Q: The target is a STAS/SEC14 domain-containing protein from unclassified Maricaulis, and the sequence shown may be only one domain of it. Target sequence: MSSVIPAREPNNLVREVFSGPLNRDTLVTRIDGLIDKLGQARCFLIDLSDCDFELTAGEFMAVIDTWFERLGTTAPTALIFHPENHRDQAMLFETKGFLLGSRLKTFTSEKEAASWLEERCSLSSPEQLRI
The binder is an 89-residue minibinder. Starting design: MEEEDEIIDAKELKKIIRKVLKGEEEDEDSEYFKRFVKENYKVIKRLINELAKDKGNEEIEREFEEYDKKGGKKDPKKLLKIFIKLLKQ

The two are predicted to dock like this:
Amino acid sequence: MSSVIPAREPNNLVREVFSGPLNRDTLVTRIDGLIDKLGQARCFLIDLSDCDFELTAGEFMAVIDTWFERLGTTAPTALIFHPENHRDQAMLFETKGFLLGSRLKTFTSEKEAASWLEERCSLSSPEQLRI
Amino acid sequence: MEEEDEIIDAKELKKIIRKVLKGEEEDEDSEYFKRFVKENYKVIKRLINELAKDKGNEEIEREFEEYDKKGGKKDPKKLLKIFIKLLKQ
Repeated sequence: MSSVIPAREPNNLVREVFSGPLNRDTLVTRIDGLIDKLGQARCFLIDLSDCDFELTAGEFMAVIDTWFERLGTTAPTALIFHPENHRDQAMLFETKGFLLGSRLKTFTSEKEAASWLEERCSLSSPEQLRI
Repeated sequence: MEEEDEIIDAKELKKIIRKVLKGEEEDEDSEYFKRFVKENYKVIKRLINELAKDKGNEEIEREFEEYDKKGGKKDPKKLLKIFIKLLKQ
């Protein structure tokens, strides 16, 4: 196991776009990929709006549980979902995230998601922004 | 709906979940519950059906069947209680 964490810029915003057909295993692989991109202070902007979720609701809940287990609940996180196709996923993520005390919110617009995060990412790491 | 470009009204959701978890029963809470449920009824109902079946929770399946038989939208707090129970499992 590596003892070195890669250096990150003060505003550690991880921005990713997922697309295409996804199942439980591919989503877990994507979550692990996000871990590799992180420093101590981080924010997530994940665009899922072009995904085709080939999961049951129970399988998607397991993905959500894995998300919070591996990425934690403290990093401000914006997930972008399709307004018509992804209401189920957004409802599950938003509700479970709140029950766990997570700083996660779902959106249908990249502009609004980024705006929400930029304010919170600055508040999350003000000392790092000054360095 | 232009001022917030969110798929779920997170401010309303947070208020509702807190009230359900605390067991508080007030008229203002009823209006929050009614509005949220009215806007999300189909989604929440579908998710309850799928999750209760996946978990094999016969008690919750029966509870939801009774809720649905009695014109479900009339008791939005009950719908939300069922949903939160499933997600806390």
How does it sit on the target?

A: Mostly on helical residues between the target's R87 and L99. Binder helix 2 contributes most: L47 packs on D88, M91 and L92, R46 forms a salt bridge with D88, and the D54 side chain hydrogen-bonds to the backbone of G58. Helix 1 reaches F98, helix 4 places L87 against M61, T95 and L99, and the N-terminal loop lies near R87 and T108. Structures and verdicts alike come from computation, not from measured affinities, so whether any of these designs really binds is unknown.

Q: The first candidate carries L47R/K88Y. L47, on helix 2, packs on the target's D88, M91 and L92; K88, on helix 4, only grazes L99. What is predicted?

A: The predicted effect is strongly negative, and the starting design remains the reference. Neither new side chain is placed with confidence, so there are no new contacts to read. A likely factor is that R47 brings charge to a spot where L47 had greasy contact with M91 and L92, though K88Y came along with it.

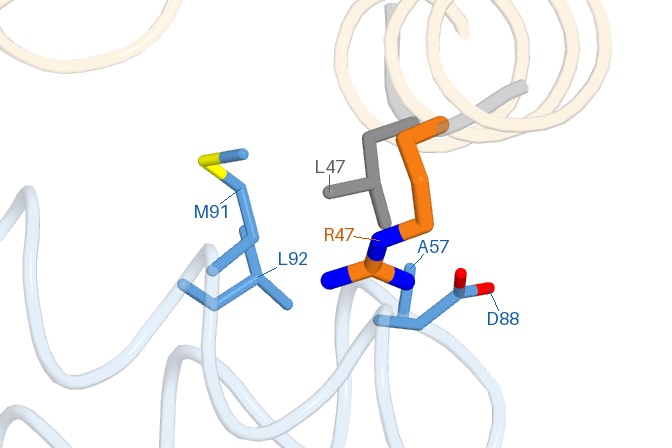
Close-up of L47R laid onto the earlier design's pose, with the old side chain gray, the new one orange and the target's A57, D88, M91 and L92 blue. The close-ups each come from a single predicted structure, whose polar contacts are dashed; the text follows the consensus of the predictions, so the two can differ.

Q: Next is D5Q/I8L, both in the N-terminal loop. D5 shares a backbone-to-backbone hydrogen bond with the target's T108 and packs on S109 and E112. I8 packs on A90, M91 and E94.

A: This pair is predicted to diminish binding by a wide margin, so the reference is unchanged. Q5 keeps a backbone hydrogen bond to T108 but not the packing on S109 and E112, and L8 keeps M91 and E94 but not A90. D54 also loses its bond to the G58 backbone. The thinner set of contacts may be the reason; which edit matters more is open.

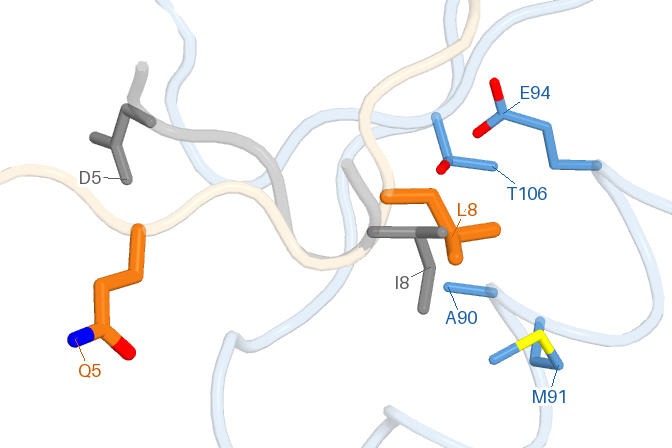
Close-up of D5Q and I8L with the old binder laid onto the new pose, showing the target's A90, M91, E94 and T106.

Q: What about K14M/I44D on the same reference? K14, on helix 1, packs on the target's F98, and I44, on helix 2, packs on M91.

A: Binding is predicted to drop sharply, and the candidate is set aside. The binder shifts, and neither M14 nor D44 holds a steady contact. Helix 1 and the loop pick up a few others, but the E6 salt bridge with K105 goes. An acid in place of a greasy residue facing M91 is a plausible cause, but M14 cannot be cleared.

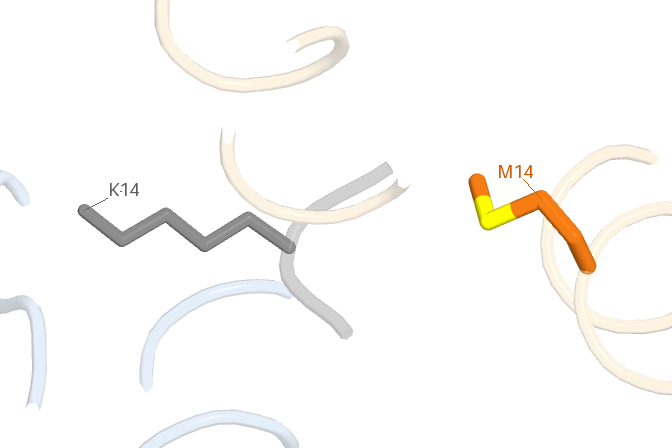
Close-up of K14M with the old binder laid onto the new pose; no target residue is close enough to be drawn.

Q: Now N40M/L87E. N40, on helix 2, hydrogen-bonds to the target's R87 and packs on M91. L87, on helix 4, packs on M61, T95 and L99, and its backbone bonds to K96.

A: Strongly negative again, by prediction, and the reference stands. The model gives no trustworthy position for either new residue. E87 would set a charge among largely greasy neighbors, and M40 cannot replace a side-chain hydrogen bond; either could contribute.

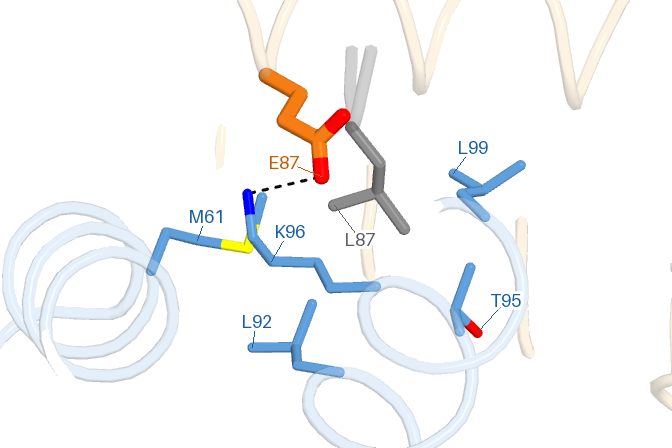
Close-up of L87E with the target's M61, L92, T95, K96 and L99.

Q: K14I/D54N returns to position 14, where K14 packs on the target's F98. At the far end of helix 2, D54 packs on G58 and its side chain hydrogen-bonds to the G58 backbone.

A: The predicted effect is positive, and this candidate becomes the reference. I14 packs on both T95 and F98, while N54 keeps the contacts D54 had. The binder shifts so that A10 meets M91 and E94 and L13 meets M91, at the cost of the E6 salt bridge with K105. The greasy I14 probably suits F98 better than a lysine does, but the two edits are not separated here.

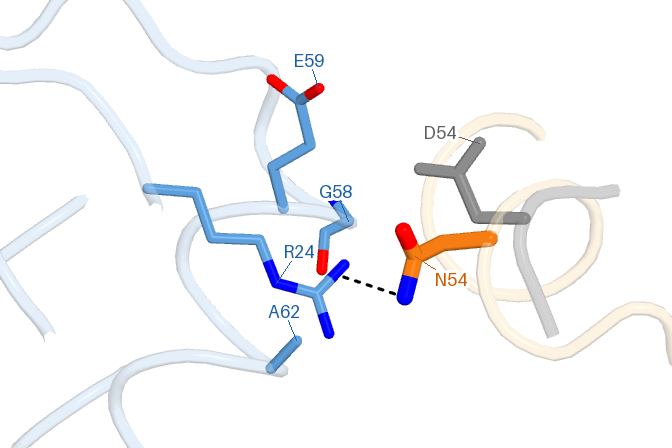
Close-up of D54N with the old binder laid onto the new pose, showing the target's R24, G58, E59 and A62.

Q: On that new reference, consider I7R/E50L. I7, in the loop, packs on the target's R87. E50, on helix 2, packs on A57, and its side chain hydrogen-bonds to the A57 backbone.

A: This is predicted to diminish binding greatly, so I7 and E50 stay. R7 still lies against R87, and L50 still packs on A57 but without the hydrogen bond. Two positive charges side by side, a lost polar contact, or both may explain it.

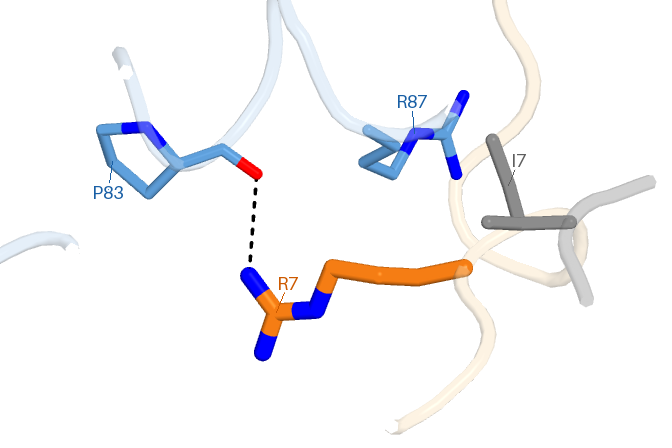
Close-up of I7R with the target's P83 and R87.

Q: And I8T/R46M? In the current pose I8 only brushes the target's M91, while R46, on helix 2, forms a salt bridge with D88.

A: The outlook is much worse than the reference, which is kept. Neither T8 nor M46 has a dependable modelled position. Methionine has no charge to offer D88, so the missing salt bridge is the likelier problem, although I8T is not ruled out.

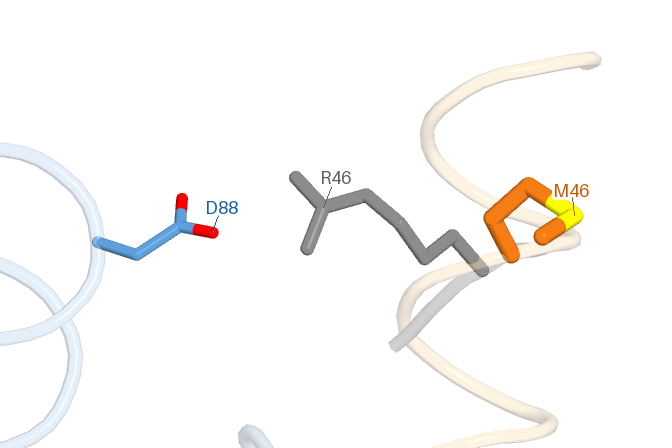
Close-up of R46M laid onto the earlier design's pose, with the target's D88.

Q: The next candidate is A10S/L47H. A10, on helix 1, packs on the target's M91 and E94; L47 now just touches A57 and M91.

A: Another large predicted loss, with nothing carried forward. The model cannot settle S10 or H47 against the target. Both edits add polarity near M91, which may be unwelcome there, but the contacts themselves do not show why the drop is so large.

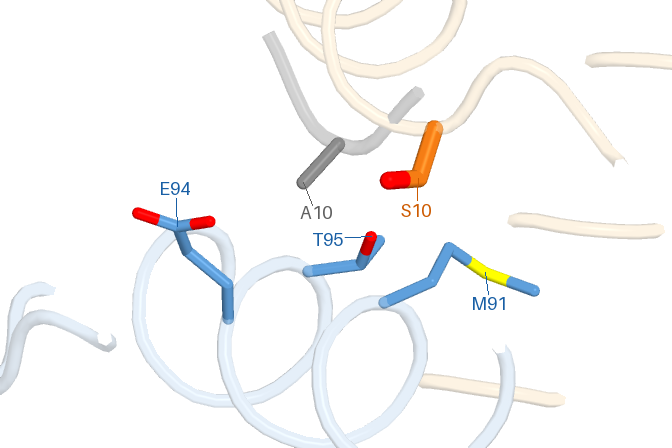
Close-up of A10S with the target's M91, E94 and T95.

Q: I8V/K88M is a gentler-looking pair. I8 brushes the target's M91. K88, on helix 4, packs on L99, and its backbone hydrogen-bonds to K96.

A: The predicted effect is negative, clearly so but less severely than in the candidates before it that fell short. The reference holds. V8 packs on M91 and M88 still packs on L99, yet the backbone bond to K96 is gone. That loss is a reasonable suspect.

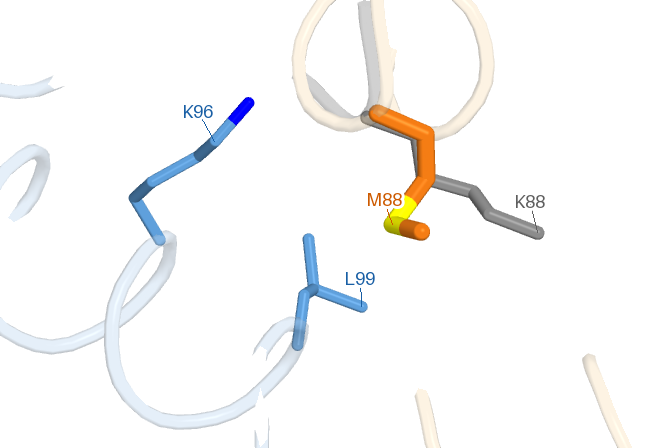
Close-up of K88M with the target's K96 and L99.

Q: Consider I7V/R46V. I7 packs on the target's R87, and R46 holds its salt bridge with D88.

A: Predicted binding falls steeply, and the reference remains. Neither valine is confidently placed. As with R46M, the edit at 46 removes the charge that pairs with D88, which fits the result, but I7V is untested on its own.

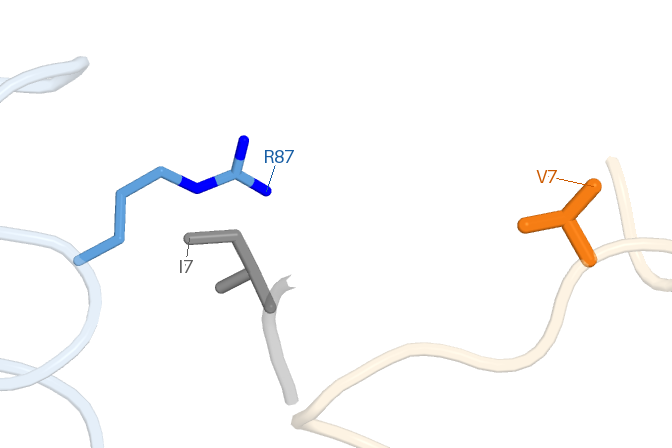
Close-up of I7V laid onto the earlier design's pose, with the target's R87.

Q: R18F/K88W puts two aromatic residues at the interface. R18, on helix 1, packs on the target's F98; K88 packs on L99, with its backbone bonded to K96.

A: The pair is predicted to weaken binding severely, so neither edit is kept. Aromatic residues near F98 and L99 sound sensible on paper, but the model finds no reliable placement for either. The contacts give no clear reason; bulk is one possibility.

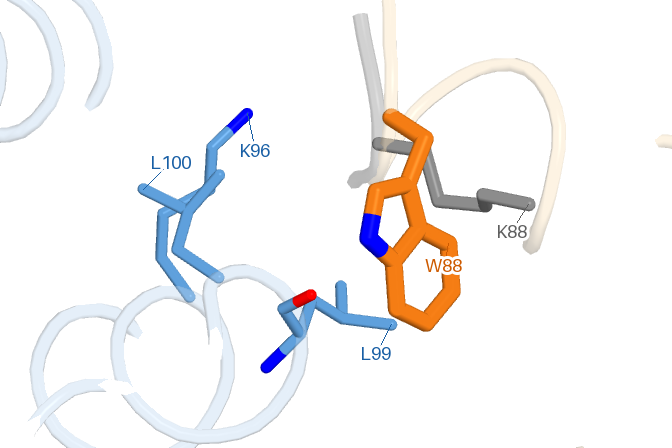
Close-up of K88W laid onto the earlier design's pose, with the target's K96, L99 and L100.

Q: I7V comes back, this time as I7V/N54E. I7 packs on the target's R87. N54 packs on G58, and its side chain hydrogen-bonds to the G58 backbone.

A: This candidate is predicted to boost binding, and it becomes the reference. V7 still packs on R87. E54 gives up the bond to the G58 backbone but forms a salt bridge with R24 and packs on G58 and E59. The new charge pairing is the likeliest gain, and I7V at least appears tolerable in this company.

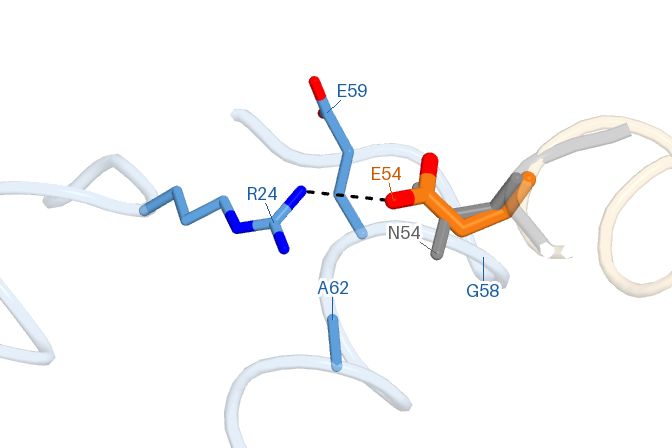
Close-up of N54E with the target's R24, G58, E59 and A62.

Q: With V7 and E54 in place, what does I14K/K88M do? I14 packs on the target's T95 and F98; K88 packs on L99 and has its backbone bond to K96.

A: Strongly negative, in the model's view, and the reference is unchanged. K14 keeps F98 but not T95, and M88 keeps only L99. The pose shifts: V7 leaves R87, and I8 and A10 leave M91, while N40 and V43 move onto M91. Swapping a greasy residue for a charged one at 14 may drive this, with K88M as a possible partner.

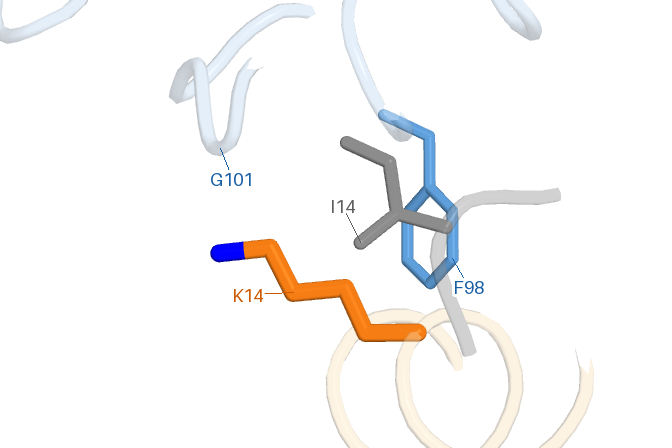
Close-up of I14K with the old binder laid onto the new pose, showing the target's F98 and G101.

Q: Try I14K with a different companion: D5G/I14K. D5 barely reaches the target's R87, and I14 packs on T95 and F98.

A: A large predicted loss once more, and I14 stays. G5 gains backbone hydrogen bonding with T108, but K14 again holds only F98. Elsewhere, E50 loses its bond to the A57 backbone and E54 its salt bridge with R24. Those lost polar contacts plausibly outweigh the gain at T108.

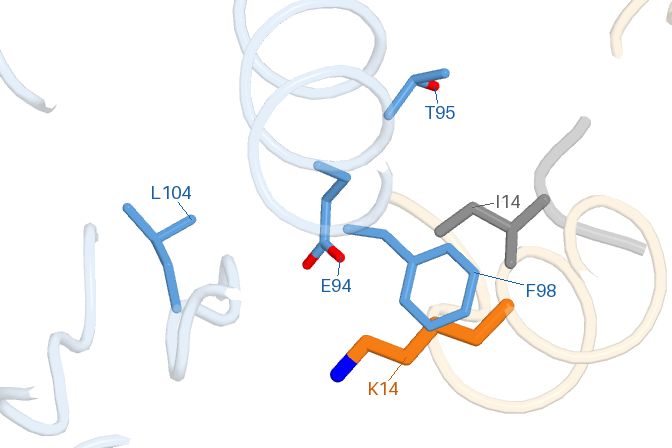
Close-up of I14K with the target's E94, T95, F98 and L104.

Q: D5G also appears in D5G/F83Y. D5 just touches the target's R87, and F83, on helix 4, has no steady contact in the current pose.

A: The predicted effect is strongly negative, and the reference stays put. That is despite Y83 packing on M91 and T95 and hydrogen-bonding to T95. G5 touches nothing steadily, A10 loses M91, and the K88 backbone loses K96. The contacts do not fully explain the size of the drop; a new hydrogen bond is no guarantee of a better whole.

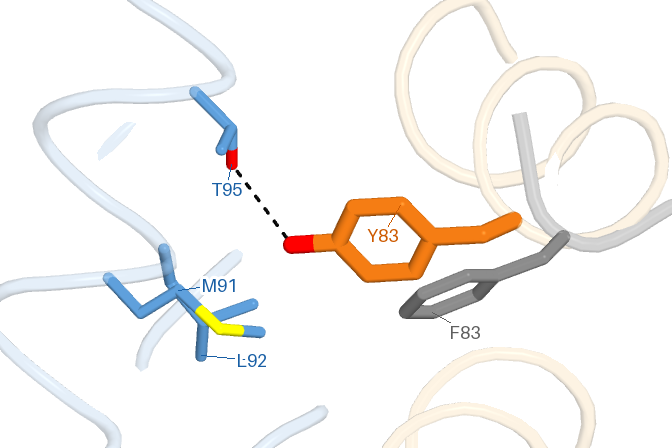
Close-up of F83Y with the target's M91, L92 and T95.

Q: And L13R/L21W, both on helix 1? L13 packs on the target's M91 and T95, and L21 barely meets L99.

A: Binding is predicted to suffer badly, so both leucines remain. Neither R13 nor W21 finds a steady contact, and the shifted pose costs V7, I8 and A10 their places on R87 and M91. Charge replacing a greasy residue at 13 is a likely contributor, with L21W unresolved.

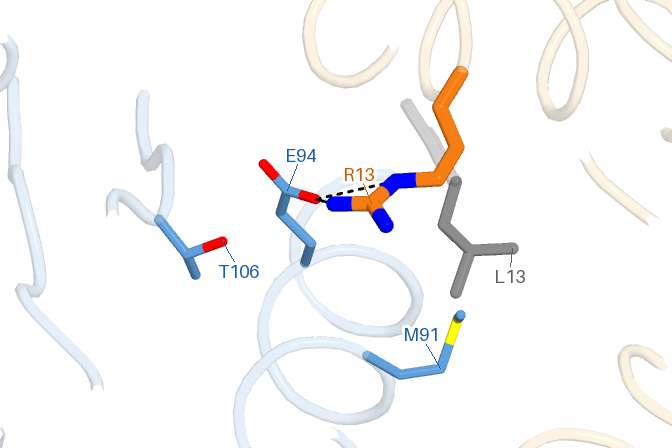
Close-up of L13R with the old binder laid onto the new pose, showing the target's M91, E94 and T106.

Q: Which design is the overall best?

A: The one carrying I7V/K14I/D54E relative to the start, predicted to be better than that start. Final design: MEEEDEVIDAKELIKIIRKVLKGEEEDEDSEYFKRFVKENYKVIKRLINELAKEKGNEEIEREFEEYDKKGGKKDPKKLLKIFIKLLKQ

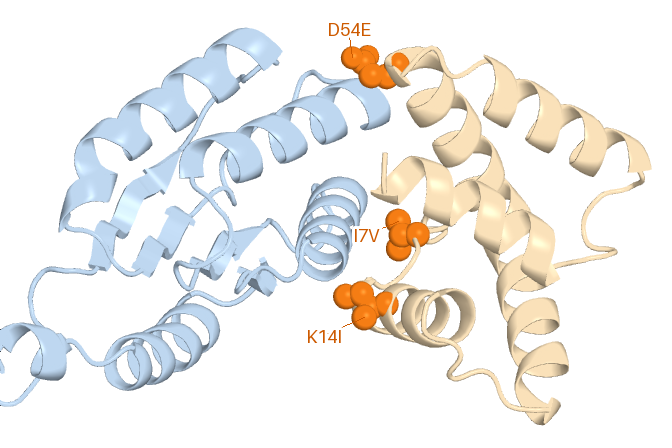
The whole final complex, target pale blue and binder pale orange, with the side chains that differ from the start as orange spheres.

Q: What does this target want from a binder?

A: The predictions favor a greasy face on helix 1 against the target's M91, T95 and F98: A10, L13 and I14. Isoleucine at 14 appears in both improvements, and lysine there fared badly with two different partners. On helix 2 they favor charges matched to the target: R46 for D88, and a glutamate at 54 for R24. E50 is worth keeping for its bond to the A57 backbone. L47 and L87 are best left greasy, and K88 left alone, since every replacement tried there came out worse. In the loop, valine at 7 is acceptable beside R87, while every change at D5 or I8 sat in a losing pair.

What to avoid is charge or added polarity facing M91, T95 and L99, and the loss of R46's positive charge. Nearly all of this rests on paired edits, so these are leanings rather than proven rules for single positions.